The target was a tyrosine-specific protein phosphatase domain-containing protein from Caldisphaera, possibly shown here as a single domain.

Target sequence: MAGLPKEIISNLYAGPGCIDLEKFNINADLIITLDPSCVVRGNNNRIVLPIEDFDVEPIINIGKAVEIIENNLKKGKKIYVHCHAGCGRTGTVIVSYLILYKDMQLNYALDLFYSKRGCGPDSMPQELFLESLYKLKRKVGSNNLVVKALLKSETLDDFLSNLR

Starting binder, a 63-residue minibinder: MSRRELFKALRDFARERGYRLRDVYRLSKGDFESEEEFEEAVRELVGDEEDFEILAAILRALR

In silico complex, binder last:
Amino acid sequence: MAGLPKEIISNLYAGPGCIDLEKFNINADLIITLDPSCVVRGNNNRIVLPIEDFDVEPIINIGKAVEIIENNLKKGKKIYVHCHAGCGRTGTVIVSYLILYKDMQLNYALDLFYSKRGCGPDSMPQELFLESLYKLKRKVGSNNLVVKALLKSETLDDFLSNLR
Amino acid sequence: MSRRELFKALRDFARERGYRLRDVYRLSKGDFESEEEFEEAVRELVGDEEDFEILAAILRALR
């Protein structure tokens, strides 16, 4: 269950760091690393967007990650997103993507991720962020405006200010 | 307690006692130069001595 790489939606994979993707028959075109202490072998094409463990900061890195995911999935590229365990931080990024670019409801996106990985975002800051992301998207009705808010935010408090 | 468990305790405290998650999270990220500065910041959020003792204990463990 947890610990093995999984395809969450077509071409979008999630799993742990410190593994060799070729051993799982995953030929990812791009690796997005949310925890640089745990390198994934088998691909030199990577983007490093560190996110604090058990947290969501810096928020801008979530914004960058979801844009990179969308831009590459549109081109038919395979993407592997990971942190250390592939649960909290990875789940936060992928659920954010599903809300923003697949128009999923928060609970459905969380259930989808958990069903594939057996784990997911469960730290208070991650839950607070995802609830706020979903509320903001509903409020403004535009994924572009929400992504702009992510890209302007360093701290979670910066991002939450958009809901005042 | 682990960082995960401490964040759960912070959430549970806030929900049970009626504090906003945003406010208790902000305190967990605060950069305080002294114990006195830390305690003043916590007391600005909570006026009750029982709440102060509980919240301060969680926040000290997170720091």
């Amino acid at each position: 269950m947890a610990g093995l790489p999984k395809e969450i939606i077509s071409n979008l994979y999630a799993g742990p760091g410190c593994i060799d993707l070729e051993k799982f028959n995953i030929n990812a075109d791009l690796i997005i690393t949310l925890d640089p202490s745990c390198v994934v072998r088998g691909n030199n094409n990577r983007i490093v967007l560190p996110i604090e463990d058990f947290d969501v900061e810096p928020i801008i890195n979530i914004g960058k990650a979801v844009e990179i995911i969308e831009n590459n999935l549109k081109k038919g590229k395979k993407i592997y997103v990971h942190c250390h365990a592939g649960c909290g931080r990875t789940g936060t990024v992928i659920v954010s993507y599903l809300i923003l670019y697949k128009d999923m409801q928060l609970n459905y996106a969380l259930d989808l991720f958990y069903s594939k990985r057996g784990c997911g975002p469960d730290s208070m800051p991650q839950e607070l962020f995802l609830e706020s992301l979903y509320k903001l998207k509903r409020k403004v009705g535009s994924n572009n405006l929400v992504v702009k808010a992510l890209l302007k935010s360093e701290t979670l408090d910066d991002f939450l200010s958009n809901l005042r | 307690m682990s960082r995960r468990e401490l964040f759960k305790a912070l959430r549970d405290f806030a929900r049970e006692r009626g504090y906003r998650l945003r406010d208790v999270y902000r305190l967990s990220k605060g950069d305080f130069e002294s114990e006195e500065e830390f305690e003043e910041a916590v007391r600005e959020l909570v006026g009750d001595e029982e709440d102060f003792e509980i919240l301060a204990a969680i926040l000290r463990a997170l720091r």

Every structure and every binding effect described here was computed, and none was measured.

The first step was the swap R22->K, on the binder's second helix. R22 formed a salt bridge with the target's D157, hydrogen-bonded to that residue's backbone and to S161, and packed against L160. It also sat close to the target's R164, which carries the same charge. With K there, predicted binding was reduced, so the starting design remained the baseline. The model gave no reliable placement for K22, so its contacts can't be read. A likely reason is that K kept the positive charge near R164 while offering fewer hydrogen-bonding groups than R.

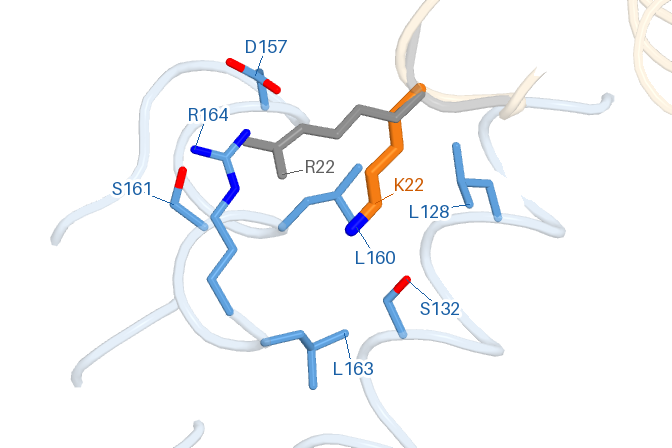
The swap R22->K laid onto the earlier design's pose, with the old side chain in gray, the new one in orange, and target residues including D157, L160, S161 and R164 in blue. Here and below, any dashes link polar atoms that lie close in one sampled model; the discussion ignores those that don't recur across predictions.

Next came R3->N, on the binder's first helix. R3 paired with the target's acidic E52 and lay against the ring of F54. The N variant was predicted to bind more weakly, and the baseline did not move. Its pose was too uncertain to yield contacts. N is polar but uncharged, so it could not have replaced the salt bridge with E52, which probably counted against it.

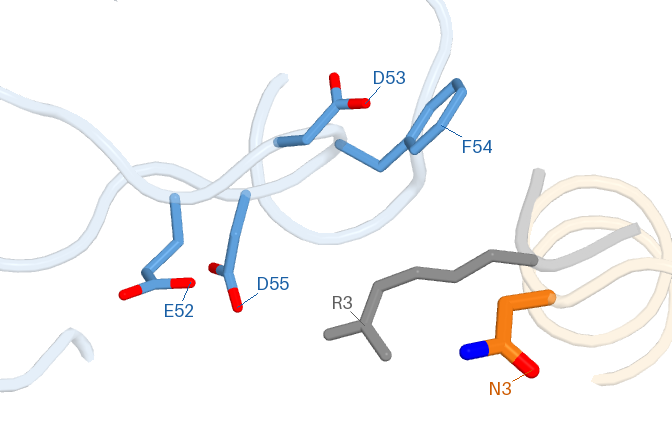
The swap R3->N beside target residues E52, D53, F54 and D55.

The third step stayed at that position with R3->V, taken from the same baseline. The residue being replaced was again the partner of E52 and neighbor of F54, but this time the newcomer was greasy rather than polar. Predicted binding was reduced here too, and the swap was not kept. No dependable contacts came out of the model for V3. V could in principle pack near F54, but it has no charge to offer E52, and that loss is the likelier explanation.

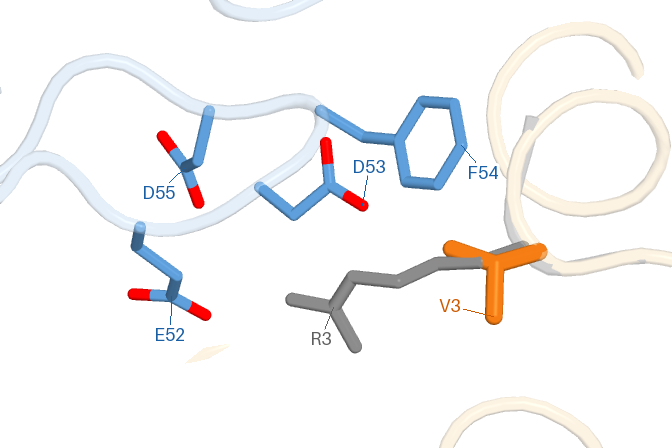
The swap R3->V laid onto the earlier design's pose, near target residues E52, D53, F54 and D55.

Further along the first helix, R11->F was the next swap. R11 did two jobs: its side chain packed against the target's M124, and its charge paired with E127. F offered a ring for the first job and nothing for the second. The result was weaker predicted binding, and the baseline kept R11. Where F11 would sit was unclear from the model. The missing positive charge opposite E127 may well have mattered more than any added greasy surface.

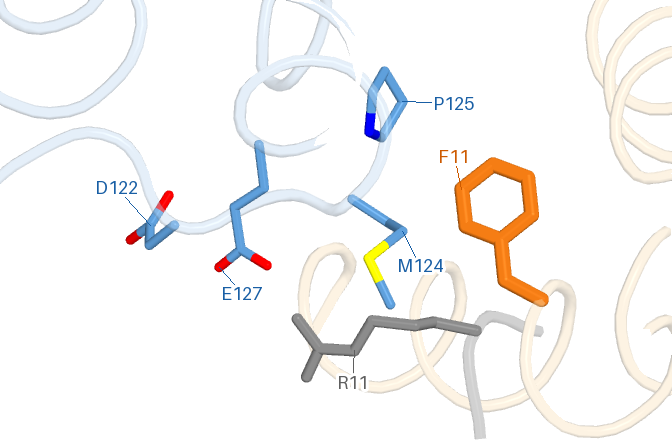
The swap R11->F near target residues D122, M124, P125 and E127.

The fifth step returned to the second helix with R22->Y. The baseline still had R22, with its polar contacts to D157 and S161, its packing on L160 and its like-charged neighbor R164. Y removed the positive charge and brought an aromatic ring. This variant, too, was predicted to bind more weakly, and it was set aside. The model could not place the ring with confidence. Y avoided the clash of charges with R164, but it also gave up the salt bridge with D157 and had no negative charge to attract R164.

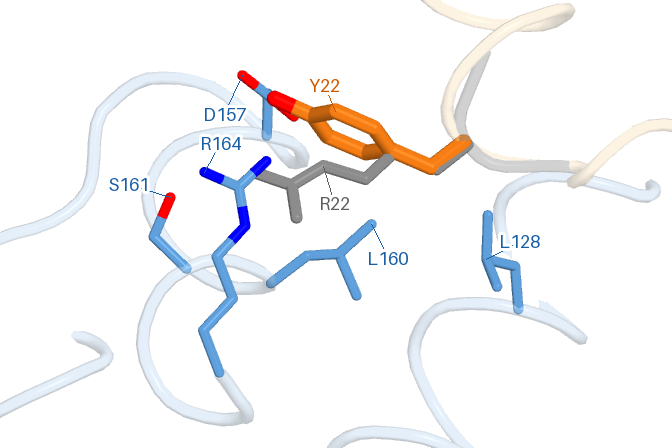
The swap R22->Y laid onto the earlier design's pose, near target residues L128, D157, L160, S161 and R164.

Then came K29->M, near the end of the second helix. K29 was surrounded by acid, forming salt bridges with the target's E52, D55 and E57. M is similar in length but carries no charge. Predicted binding fell, and K29 stayed in the baseline. There was no trustworthy pose from which to read new contacts. The probable cause is simple: three acidic residues lost their positively charged partner.

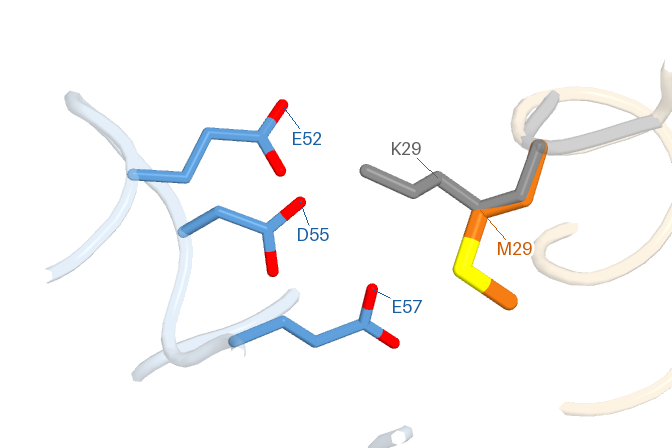
The swap K29->M laid onto the earlier design's pose, near target residues E52, D55 and E57.

The seventh step was Y25->L, in the middle of the second helix. Y25 hydrogen-bonded to the target's D55 and E57 and packed against D55, M124, P125 and L156, so it joined the acidic loop to the greasy patch. L could serve only the greasy side. This swap was predicted to bind far more weakly, and it was dropped. L25 had no settled position in the model. Losing the hydrogen bonds, with nothing else changed to make up for them, may be part of the reason.

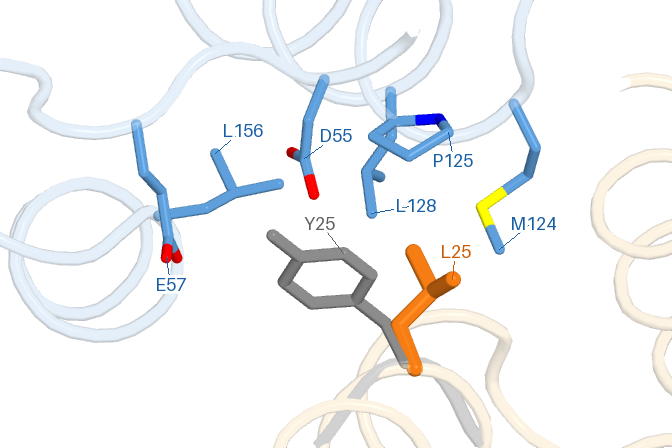
The swap Y25->L laid onto the earlier design's pose, near target residues D55, E57, M124, P125, L128 and L156.

On the first helix, F7->I was tried next. F7 packed its ring against the target's M124 and P125. I is also hydrophobic, but smaller and not aromatic. Predicted binding was reduced, and F7 was retained. The new side chain's contacts could not be determined. Since greasiness was preserved, the loss of the ring's broad surface is the likelier culprit.

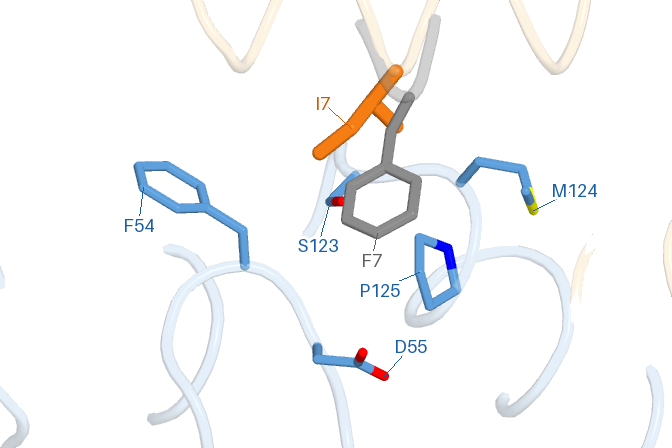
The swap F7->I laid onto the earlier design's pose, near target residues F54, D55, S123, M124 and P125.

The ninth step was a reversal of charge, R22->E. It put at risk everything R22 had been doing: the salt bridge and backbone hydrogen bond with D157, the hydrogen bond with S161 and the packing on L160. This design was predicted to bind more tightly, and it became the new baseline. E22 formed a salt bridge with R164, while the old contacts disappeared. One attraction replaced several contacts, so a count of interactions would not have foretold the gain. A plausible reading is that turning the repulsion from R164 into an attraction was worth the exchange.

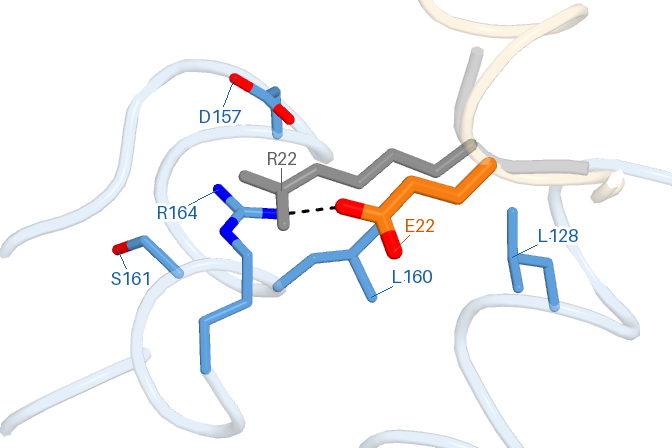
The swap R22->E near target residues L128, D157, L160, S161 and R164.

With E22 in place, the next swap was R26->A, one turn further along the same helix. R26 paired with the target's D157, though it also sat near the like-charged R164. The A variant came out with reduced predicted binding, and R26 stayed. A26 made no lasting contact with the target. Elsewhere, the binder's R15 gained a salt bridge with E127, while R3 lost one with D55. The loss of the charge pair with D157 probably outweighed the relief of removing a positive charge near R164.

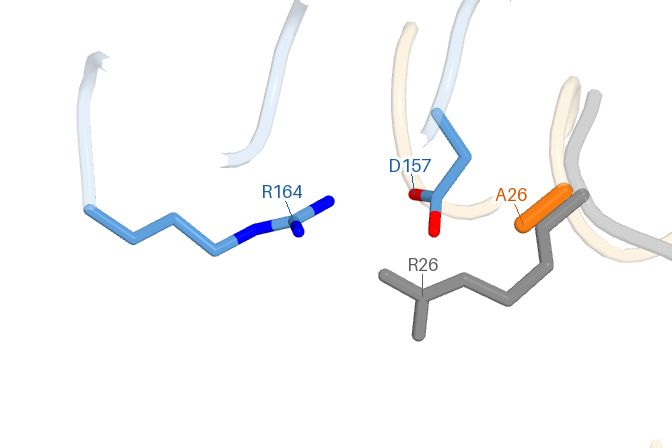
The swap R26->A near target residues D157 and R164.

The eleventh step was F7->Y, which kept the ring and added a hydroxyl. In the baseline, F7 still packed on M124 and P125. Predicted binding was essentially unchanged, so the baseline kept F7. Y7 held both of those contacts, also packed against F54, and hydrogen-bonded to D55. Meanwhile, the binder's R3 lost its salt bridge with D55. One gain and one loss around the same acidic residue may have roughly cancelled.

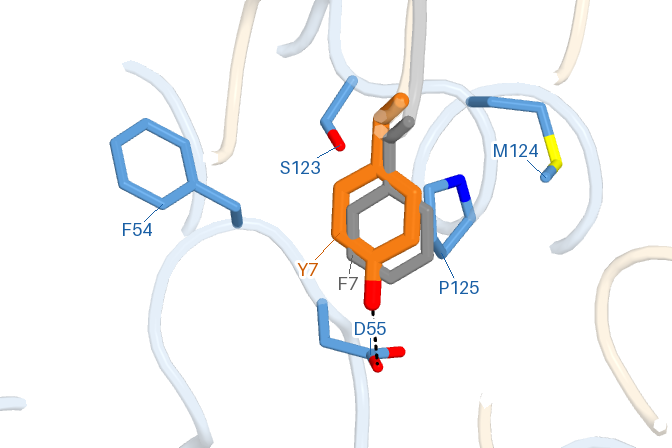
The swap F7->Y near target residues F54, D55, S123, M124 and P125.

Position 3 came up again with R3->K, a swap of one positive side chain for another. By now R3 formed salt bridges with both E52 and D55 and packed on F54. Predicted binding improved, and K3 was carried forward in a new baseline. K3 kept E52 and F54, let go of D55, and hydrogen-bonded to the backbone of D53. The retained positive charge fits this acidic stretch, but the contacts do not clearly explain why K should surpass R.

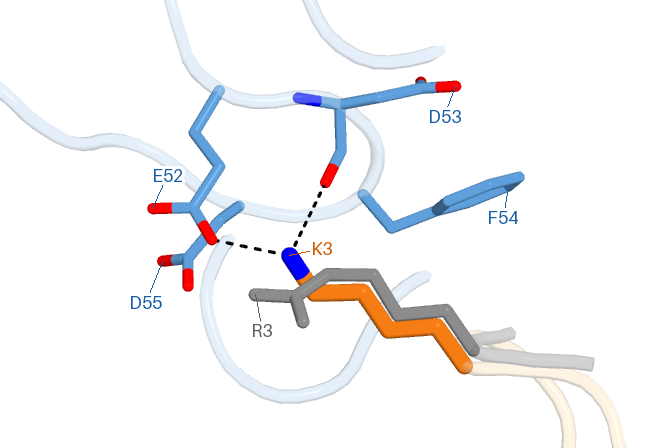
The swap R3->K near target residues E52, D53, F54 and D55.

The thirteenth step made four swaps at once: R4->A, F7->W, R15->S and Y25->V. R4 had packed on F54 and paired with D122; F7 had covered M124 and P125; R15 had only grazed E127; and Y25 had held its hydrogen bonds to D55 and E57 along with its packing on D55, M124, P125 and L156. The combined design was predicted to bind more tightly and became the baseline. A4 still packed on F54, W7 spread over F54, S123, M124 and P125, and V25 packed on M124, P125 and L128, while S15 made no steady contact. Around them, R11 and L21 gained packing on E127, and E22 on L128. There were costs: K3 lost its polar contacts with E52 and D53, and R26 its salt bridge with D157. The larger ring of W may have helped by covering more greasy surface, but the four swaps were never separated.

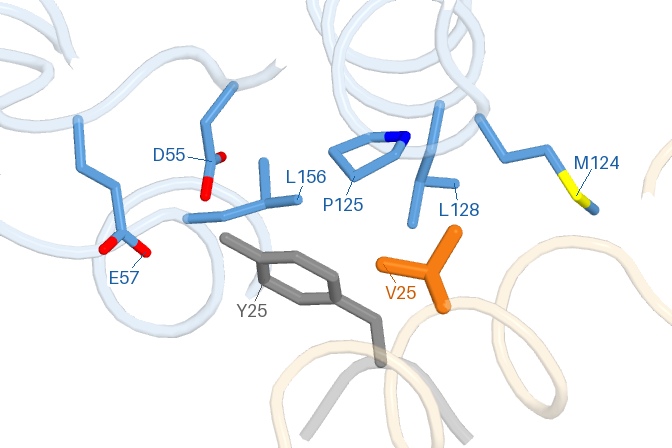
The swap Y25->V, one of the four in this step, near target residues D55, E57, M124, P125, L128 and L156.

The next step also combined four swaps: R11->M, A14->L, L21->V and K29->F. R11 packed on M124 and E127 and paired with E127; A14 lightly brushed M124; L21 packed on M124, E127 and L128; and K29 bridged D55 and E57 while resting on L156. Together, the swaps were predicted to weaken binding greatly, and the baseline stood. No reliable arrangement emerged. Two positive charges facing acidic residues were removed, a likely contributor, though the share of each swap is unknown.

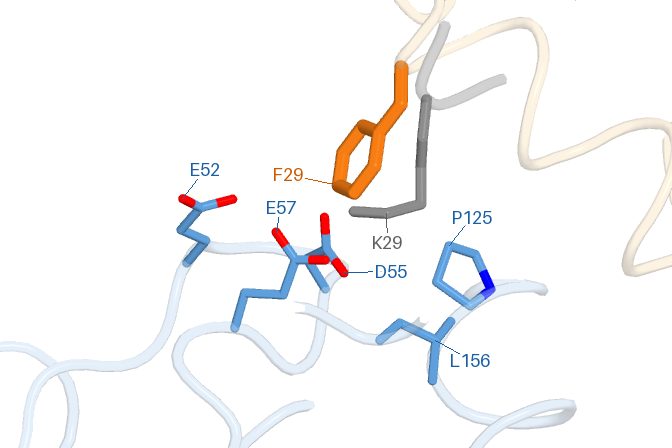
The swap K29->F, one of the four in this step, laid onto the earlier design's pose near target residues E52, D55, E57, P125 and L156.

The fifteenth step brought in A4->G, R11->N, A14->F and K29->R. The old residues were A4 against F54, R11 against M124 and E127, A14 at the edge of M124, and K29 with its two acidic partners and L156. Predicted binding was again far weaker, and none of the four was kept. The new contacts remained unresolved. R29 preserved the positive charge, so charge loss at 29 cannot be blamed; the loss of charge at 11 or the bulk of F14 may have contributed.

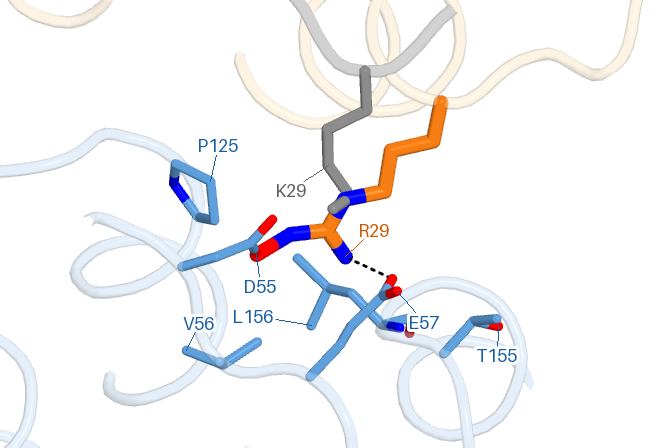
The swap K29->R, one of the four in this step, near target residues D55, V56, E57, P125, T155 and L156.

After that came K3->Q, A14->Y, L21->M and K29->L. In the baseline, K3 packed on F54, A14 barely reached M124, L21 covered M124, E127 and L128, and K29 joined D55, E57 and L156. This set, too, was predicted to bind far more weakly, leaving the baseline in place. The model offered no firm view of the new side chains. Neither Q3 nor L29 carries the positive charge it replaced, which probably hurt near so much acid, but the effects cannot be divided.

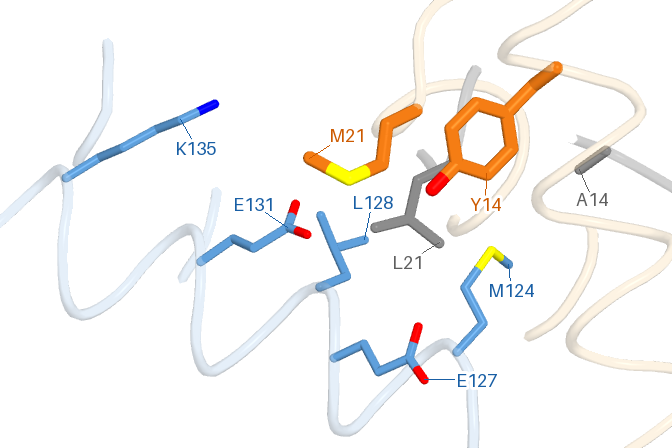
The swaps L21->M and A14->Y, two of the four in this step, near target residues M124, E127, L128, E131 and K135.

The seventeenth step combined K3->Y, A4->V, R11->K and A14->Q. K3 and A4 both packed on F54, R11 packed on M124 and E127 and paired with the latter, and A14 touched M124 only lightly. A large drop in predicted binding followed, and all four were discarded. Once more, the contacts could not be resolved. K11 kept its positive charge, so that alone did not rescue the group; nothing in the model shows which swap did the most harm.

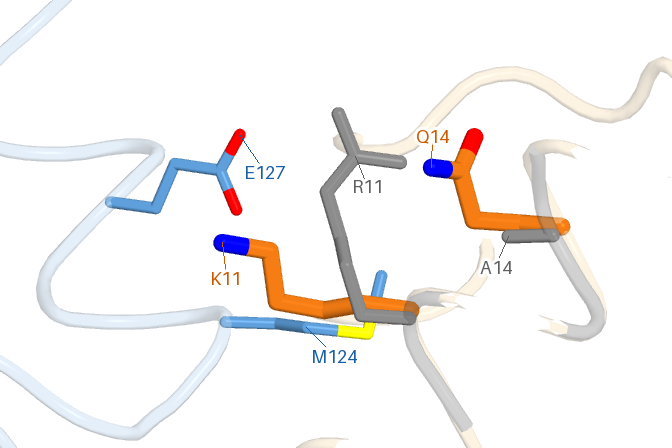
The swaps R11->K and A14->Q, two of the four in this step, laid onto the earlier design's pose near target residues M124 and E127.

That was the last step, and the best design overall was the one from the thirteenth. It carried R3->K, R4->A, F7->W, R15->S, R22->E and Y25->V, and was predicted to bind far more tightly than the starting design.

Final binder: MSKAELWKALRDFASERGYRLEDVVRLSKGDFESEEEFEEAVRELVGDEEDFEILAAILRALR

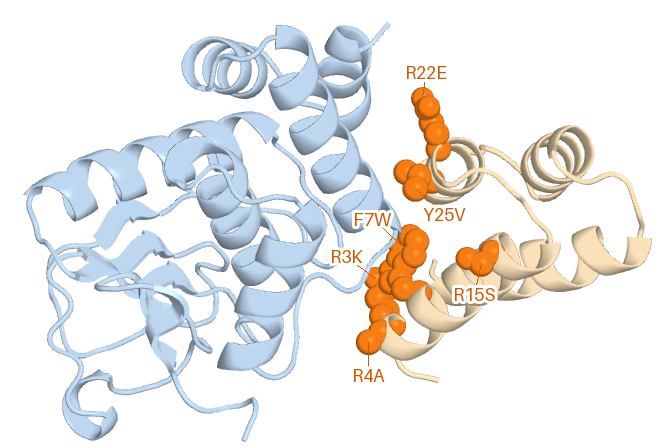
The whole final complex, with the target in pale blue, the binder in pale orange, and the side chains that differ from the start as orange spheres.

What did this target want from a binder? At its greasy center, around F54, M124, P125 and L128, the predictions favored a broad aromatic side chain at position 7. F and Y scored alike there, I was weaker, and W appeared in the improved group. L10, L21, V24 and V25 completed this surface. Position 25 depended on its surroundings: L alone was poor in the early design, yet V was accepted alongside W7.

Around that center, charge had to match. The predictions favored K at 3, R at 11 and K at 29, close to acidic E52, D55, E57 and E127. Neutral swaps made alone at these positions reduced predicted binding. At 22, near R164, they favored an acid, E, over R, K or Y. R26 was worth keeping when tested alone, although its salt bridge was absent from the final model.

A small A at 4 suited the final design, as did A at 14, where L, F, Y and Q appeared only in groups that fared far worse. Those groups never isolated position 14, so avoiding bulk there is a cautious suggestion. The firmer advice from these predictions is to avoid removing positive charge beside the acidic residues, placing it beside R164, or shrinking the aromatic side chain at 7.